Fitting a Minibinder to a MarR Family Regulator

The binder covers a stretch of helix and the neighboring strands on its target, a MarR family DNA-binding transcriptional regulator from Alphaproteobacteria. This surface mixes long, positively charged side chains with nonpolar ones.

The target sequence is: MKRIKTSPASAPALKDANLRRFMGYNMKRAYLTIDAGLRPVLEGLGLRPATFSALAVIVDNPDITQTMLGQALHIERSGVVLIVDDLEAADLITRNKVEGDRRSYALRLTLKGRKLWARARQMVEDHDNLILAGLSPQERTLLKDLLNRIETAPLAEPGETT

The starting binder, 64 residues folded into two helices, is: MTPLERRVKELSAYLDRLESGVKKAKEAGDKAEFARLQKIYDENAGIFVPLMAELVAVEARRNQ

Predicted starting complex, target first:
């Protein structure tokens, strides 16, 4: 490959050895690499990571409310409004008023949205295969499992040791 | 046309008709028909998405 990775000593790069000691930093750097490669793929479909993630949640949860979508994505209300507006303007979702709740909207993918989701899902999987090519299938499976175990692990109460 | 392409096309057309029917039932205030069609739509949409994704994958490999 012409783009053999240069040694760190050949570029004026910031050193991060102390941060590299920490699991959270390494996870963030790996995520940022994946995210940077993912954005052009999604932009070719008229999507952003946030709108892609919203489609994924809505397809799994038909009639999810806008509030619940925000909770699922860990996004504040103003950001959720922008995402929903973008998706509706592109005719990828419908919003319907929830009976008995004049401020809630139930969200569903349109057929156009389901077609785009199917394509986006496959292209994101292809991107994963490309960027993770240095990992065996077994390593990829293990990595997903380890990340899930970190996320779902019970934690000590914050502040008890302060 | 491959069997996969035919199945995706046929299911897409069926979902189009169901989506129109759901919209029509909602506009008419026919709650029973709306619920019936929505359920049928949801079941078939669940089949459609993986099939469409499979077709996309096949097409990508053929063009590579």
């Amino acid at each position: 490959m012409k783009r053999i990775k240069t040694s760190p000593a050949s570029a004026p790069a910031l050193k991060d050895a102390n941060l590299r000691r920490f699991m959270g930093y390494n996870m963030k750097r790996a995520y940022l690499t994946i995210d940077a490669g993912l954005r052009p793929v999604l932009e070719g479909l008229g999507l952003r990571p946030a709108t892609f993630s919203a489609l994924a949640v809505i397809v799994d949860n038909p009639d999810i409310t806008q509030t619940m979508l925000g909770q699922a994505l860990h996004i504040e209300r103003s950001g959720v409004v922008l995402i929903v507006d973008d998706l509706e303007a592109a005719d990828l979702i419908t919003r319907n008023k929830v009976e008995g709740d004049r401020r809630s909207y139930a969200l569903r993918l349109t057929l156009k949205g389901r077609k785009l989701w199917a394509r986006a899902r496959q292209m994101v999987e292809d991107h994963d295969n490309l960027i993770l090519a240095g990992l065996s299938p077994q390593e990829r499976t293990l990595l997903k499992d380890l990340l899930n175990r970190i996320e779902t692990a019970p934690l000590a109460e914050p502040g008890e040791t302060t | 046309m491959t069997p996969l392409e035919r199945r995706v096309k046929e299911l897409s057309a069926y979902l189009d008709r169901l989506e129109s029917g759901v919209k029509k039932a909602k506009e008419a205030g026919d709650k029973a028909e709306f619920a019936r069609l929505q359920k049928i739509y949801d079941e078939n949409a669940g089949i459609f998405v993986p099939l469409m994704a499979e077709l996309v994958a096949v097409e990508a490999r053929r063009n590579q």

All structures and binding changes described here come from computation, not from laboratory measurement. Each trial mutates the current lead, which is initially the starting binder, and is judged against it.

Problem: What happens when Asp42Tyr puts an aromatic ring in place of an acid on the binder's second helix?

Solution: The mutation is predicted to be strongly deleterious. Asp42 forms a salt bridge with target Arg108, and the variant has no reliable bound pose. Losing that charge pair is a likely cause.

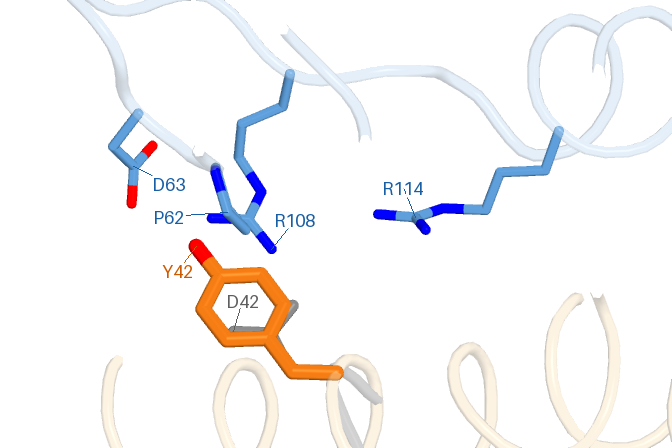
Asp42Tyr is shown with the old side chain in gray, the new one in orange, and target Pro62, Asp63, Arg108 and Arg114 in blue. Each close-up shows one of several predicted models, with close polar atoms joined by dashes; only those that persist from model to model count as bonds in the text.

Problem: How does Leu15Ser, on the binder's first helix, fare?

Solution: It is computed to be highly unfavorable. Leu15 rests against target Leu111, and with serine the binder cannot be placed with confidence. A small polar group probably makes a poor cover for that hydrophobic side chain.

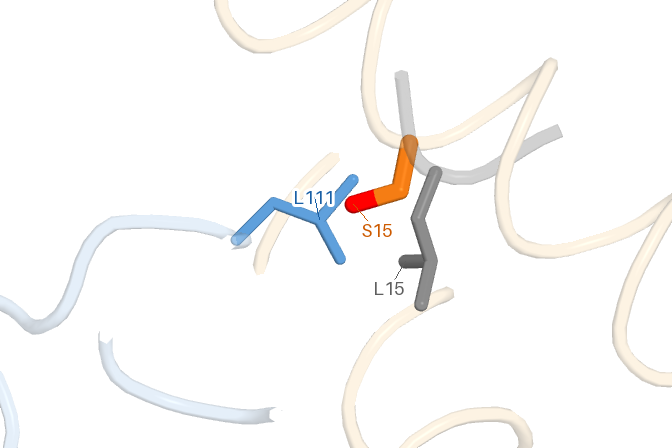
Leu15Ser appears beside target Leu111.

Problem: What does Lys26His+Pro50Val, one mutation in each helix, do?

Solution: The predicted effect is strongly negative. Lys26 only grazes target Asn96, as Pro50 does target Arg121, yet the variant's pose is uncertain. Such light contacts do not explain the loss, and neither mutation can be blamed alone.

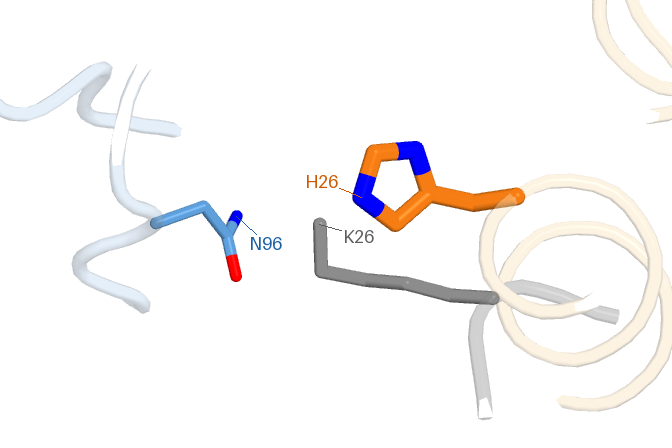
Lys26His is shown with target Asn96.

Problem: How does a larger side chain, Leu15Tyr, compare with leucine?

Solution: This variant is predicted to bind much more weakly. No dependable pose remains to show tyrosine taking over the contact with target Leu111. Together with the serine result, this suggests that the site needs a nonpolar side chain of about leucine's size.

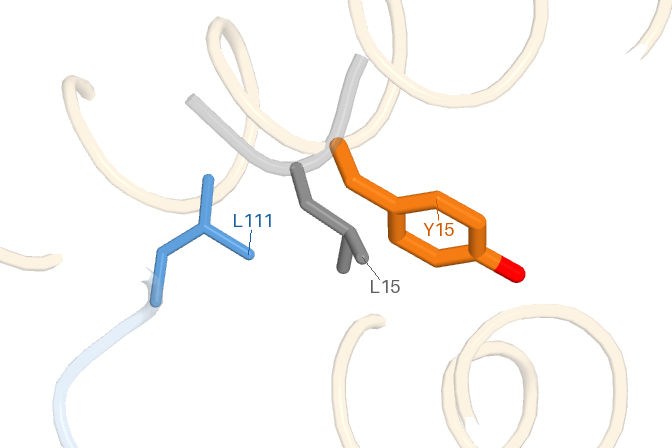
Leu15Tyr is drawn next to target Leu111.

Problem: What follows from Tyr41Phe, which removes a hydroxyl on the second helix?

Solution: The mutation is computed to be highly favorable, and the variant becomes the current lead. Tyr41 lies against target Arg114, whereas Phe41 touches both Arg114 and Leu111. Binder Glu19 also gains packing against target Leu111, and binder Asp42 adds a salt bridge to target Arg114. Shedding the polar hydroxyl may let this region settle closer to the leucine.

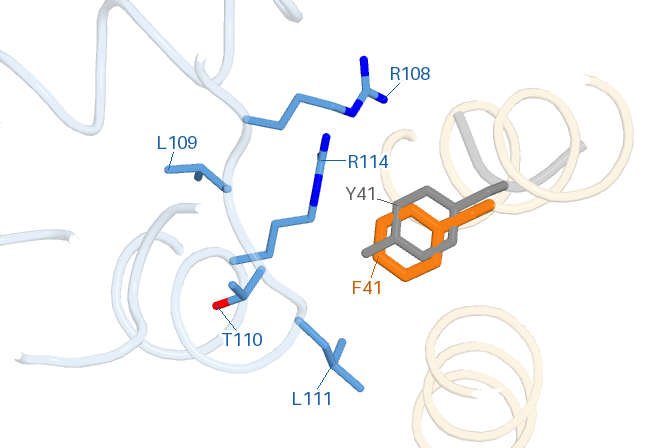
Tyr41Phe sits among target Arg108, Leu109, Thr110, Leu111 and Arg114.

Problem: With Phe41 in place, what is the effect of Glu19Phe+Met52Tyr?

Solution: The pair is predicted to be strongly deleterious. In the current lead, Glu19 touches target Leu111 and hydrogen-bonds to its backbone, while Met52 covers target Ala118. The variant yields no trustworthy pose. Phenylalanine cannot make that hydrogen bond, but this trial does not separate the two mutations.

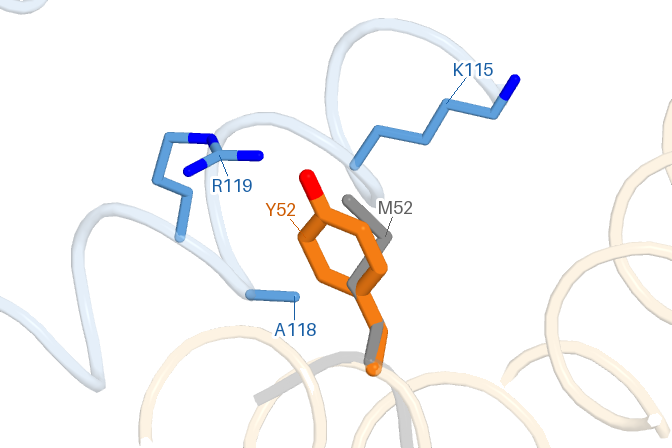
Met52Tyr is shown near target Lys115, Ala118 and Arg119.

Problem: How does the interface respond to Ala45Tyr, midway along the second helix?

Solution: Much weaker binding is predicted. Ala45 sits against target Arg114. Tyrosine keeps that contact and hydrogen-bonds to the arginine's backbone, but the binder shifts. New contacts appear, including a salt bridge from Asp16 to target Lys115, while Glu19 and Lys26 lose their hydrogen bonds to target Leu111 and Asn96, and Gln38 leaves target Arg108. The ring seems too bulky for the original fit.

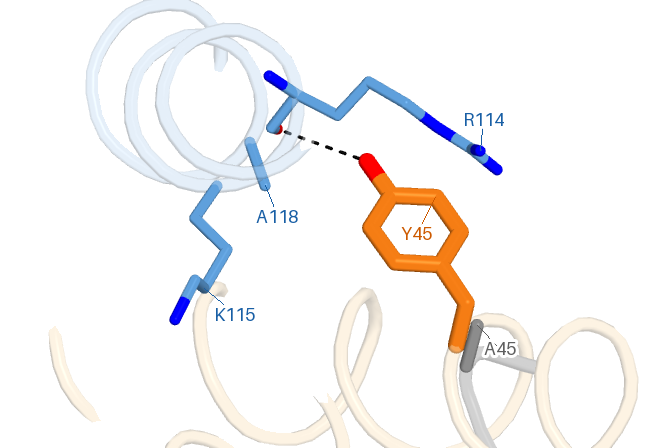
Ala45Tyr is drawn with target Arg114, Lys115 and Ala118.

Problem: What does a positive charge on the second helix, Met52Arg, bring?

Solution: The predicted effect is large and negative. Methionine offers target Ala118 a nonpolar surface, and with arginine no convincing complex emerges. A charged group may be hard to accommodate over the alanine.

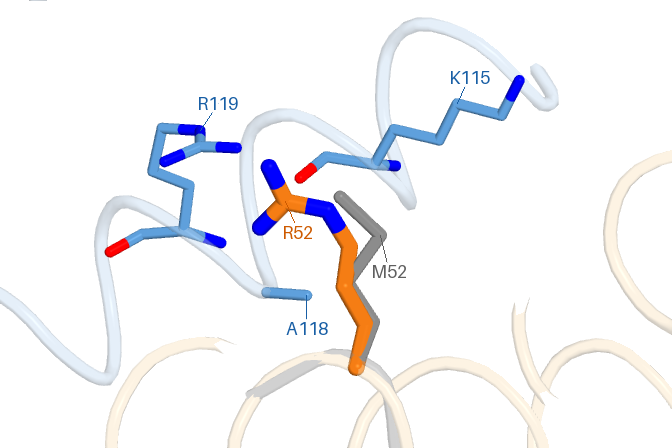
Met52Arg appears with target Lys115, Ala118 and Arg119.

Problem: What comes of Ser12Tyr on the first helix?

Solution: The variant is predicted to bind more tightly and becomes the current lead. Serine's hydrogen bond to target Lys115 gives way to a ring lying against both Lys115 and Leu111. The broader contact plausibly outweighs the lost bond.

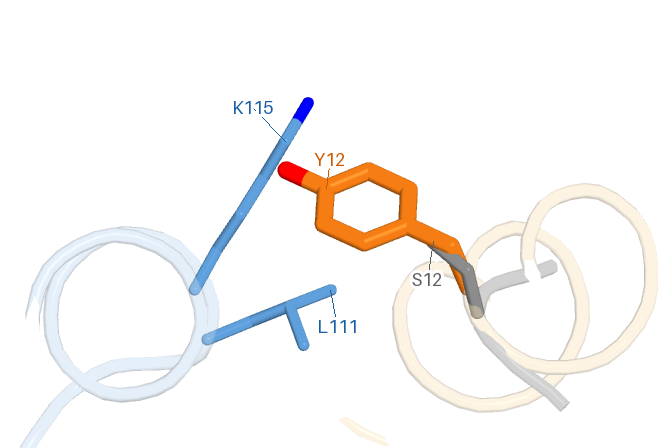
Ser12Tyr is shown beside target Leu111 and Lys115.

Problem: With Tyr12 and Phe41 carried forward, how does a negative charge, Met52Glu, fare?

Solution: It is computed to be highly unfavorable. Glutamate touches target Lys115 and Ala118, just as methionine does here. Although binder Glu19 and Lys26 gain contacts, Phe41 parts from target Leu111, Phe48 from target Lys115, and Asp42 from target Arg114. Since both charges fare badly, position 52 appears to prefer an uncharged side chain.

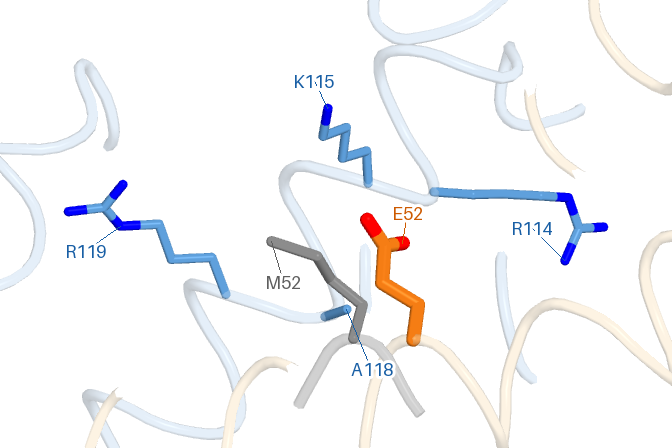
Met52Glu is drawn among target Arg114, Lys115, Ala118 and Arg119.

Problem: What happens when Asp42Leu swaps the acid for a similarly shaped nonpolar group?

Solution: The mutation is predicted to be strongly deleterious. Asp42 now bridges target Arg108 and Arg114, and the leucine variant has no reliable pose. Tyrosine and leucine both lack the carboxylate, which points to charge as the requirement.

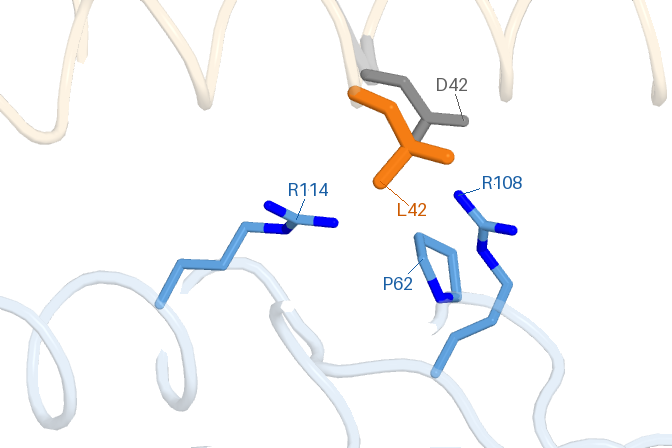
Asp42Leu is shown with target Pro62, Arg108 and Arg114.

Problem: What is the result of Gln38Asp+Glu59Asp, both on the second helix?

Solution: The predicted effect is negative. Position 38 trades packing against target Arg108 for a salt bridge with it. Glu59 brushes target Arg119, whereas the shorter Asp59 holds no consistent contact, and binder Met52 now touches that arginine. Either mutation could be responsible, so a new salt bridge is no guarantee of a better design.

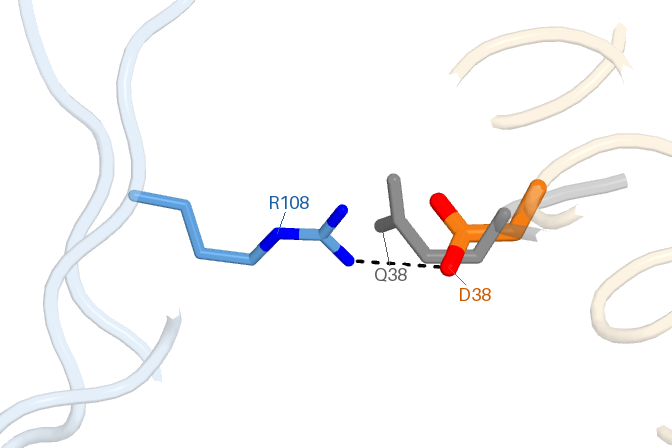
Gln38Asp appears next to target Arg108.

Problem: How does Tyr12Ser+Val49Asp, which restores the serine and adds an acid to the second helix, compare?

Solution: The pair is predicted to be beneficial and gives the new current lead. Ser12 gives up the ring's packing and regains its hydrogen bond to target Lys115. Where Val49 touches target Ala118, Asp49 forms a salt bridge with target Arg114. Binder Asp42 loses its own bridge to that arginine and Phe41 loosens its contacts, while Glu19, Lys26 and Phe48 gain contacts with target Thr110, Arg95 and Leu111, respectively. This design differs from the earlier Tyr41Phe lead only by Val49Asp and ranks above it, so the aspartate earns credit, probably through charge pairing.

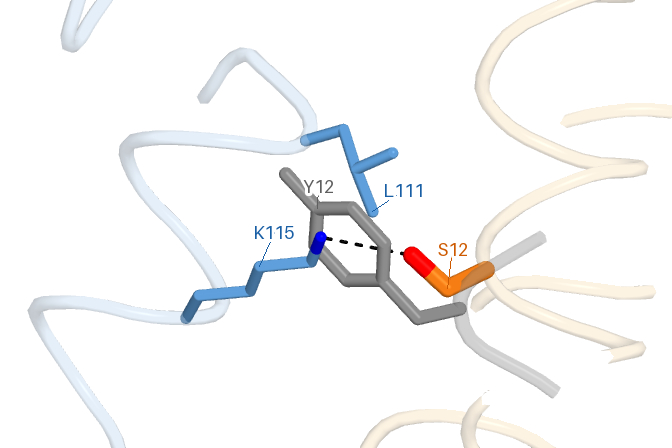
Tyr12Ser is drawn with target Leu111 and Lys115.

Problem: What does Val22Ile+Met52Tyr do to this design?

Solution: It is predicted to be neutral, so the current lead stays. Neither valine nor isoleucine at position 22 keeps a contact with the target. Tyr52 preserves methionine's packing against target Lys115 and Ala118 and adds a hydrogen bond to Arg119, with no evident gain.

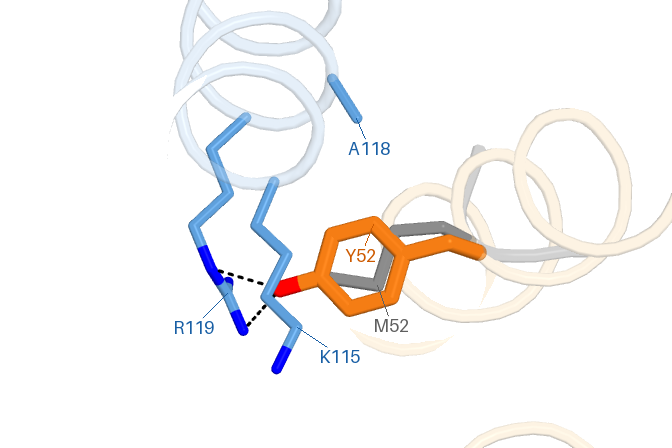
Met52Tyr sits beside target Lys115, Ala118 and Arg119.

Problem: What follows from Phe48Arg on the second helix?

Solution: The variant is predicted to bind far more weakly. Phe48 lies across target Leu111 and Lys115, and with arginine the binder's placement becomes uncertain. The mutation probably costs hydrophobic packing while bringing like charges together.

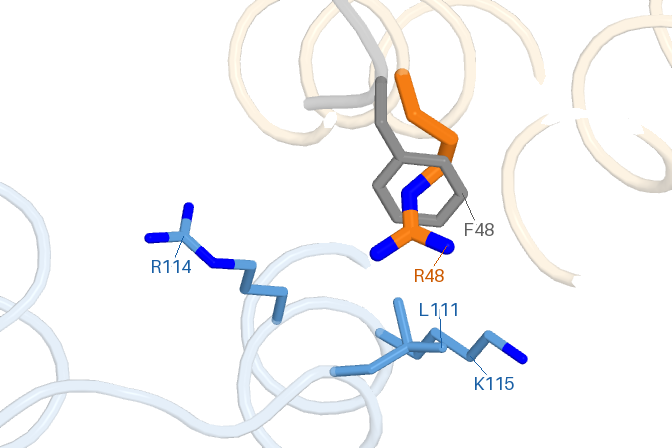
Phe48Arg is shown with target Leu111, Arg114 and Lys115.

Problem: How does Phe41Val, which shrinks a nonpolar side chain, fare?

Solution: Computed binding is about the same, and Phe41 is kept. In the current lead the ring only skims target Leu111 and Arg114. Valine makes no lasting contact, while binder Phe48 gains one with target Arg114. The ring seems dispensable once Asp49 is present.

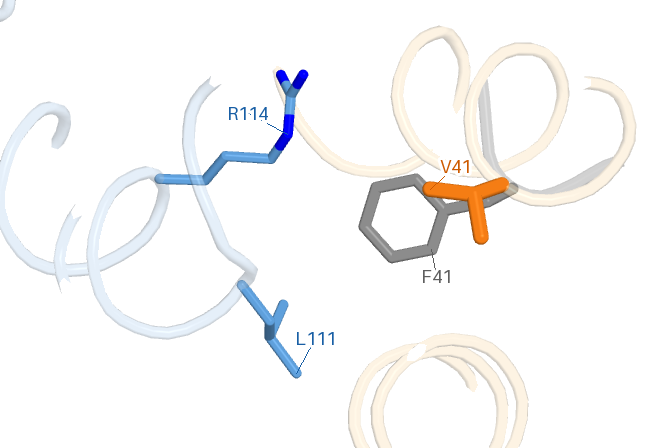
Phe41Val appears near target Leu111 and Arg114.

Problem: What does Met52Tyr do by itself?

Solution: The mutation is predicted to be neutral and is not carried forward. Tyrosine again matches methionine's contacts with target Lys115 and Ala118 and hydrogen-bonds to Arg119. This makes Glu19Phe the likelier cause of the loss with Glu19Phe+Met52Tyr, although that trial starts from a different lead.

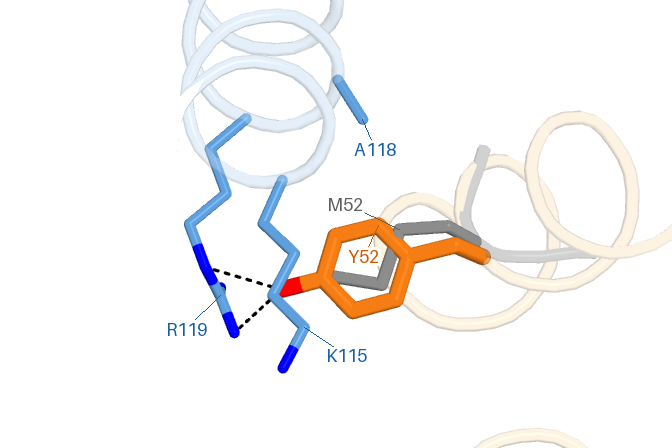
Met52Tyr is drawn against target Lys115, Ala118 and Arg119.

The best design overall carries Tyr41Phe+Val49Asp and is predicted to bind much more tightly than the start, with a confidently modelled interface.

Its sequence is: MTPLERRVKELSAYLDRLESGVKKAKEAGDKAEFARLQKIFDENAGIFDPLMAELVAVEARRNQ

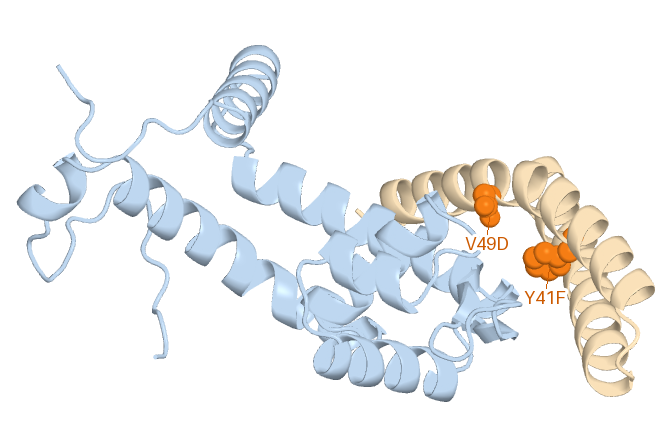
The whole complex shows the target in pale blue and the binder in pale orange, with the Tyr41Phe and Val49Asp side chains as orange spheres.

Against this target, the predictions favor nonpolar cover over Leu111, Ala118 and the hydrocarbon stem of Lys115, with acids placed at the arginines. On the binder, that means leucine at 15, phenylalanine at 48, and an uncharged methionine or tyrosine at 52, alongside Asp42 and Asp49 pairing with target Arg108 and Arg114. Binder Glu19 and Lys26 add hydrogen bonds to the target backbone, though neither is tested alone. Position 41 does better with phenylalanine than tyrosine and accepts valine when Asp49 is present. Position 12 can use serine or tyrosine, with tyrosine ahead in the one direct comparison.

The predictions disfavor removing the acid at binder position 42, putting a bulky ring at 45, replacing Leu15 with a small polar or large aromatic residue, and placing arginine at 48 or either charge at 52. Even on this basic surface, an added acid is expected to help only where it finds a partner without disturbing the packing around it.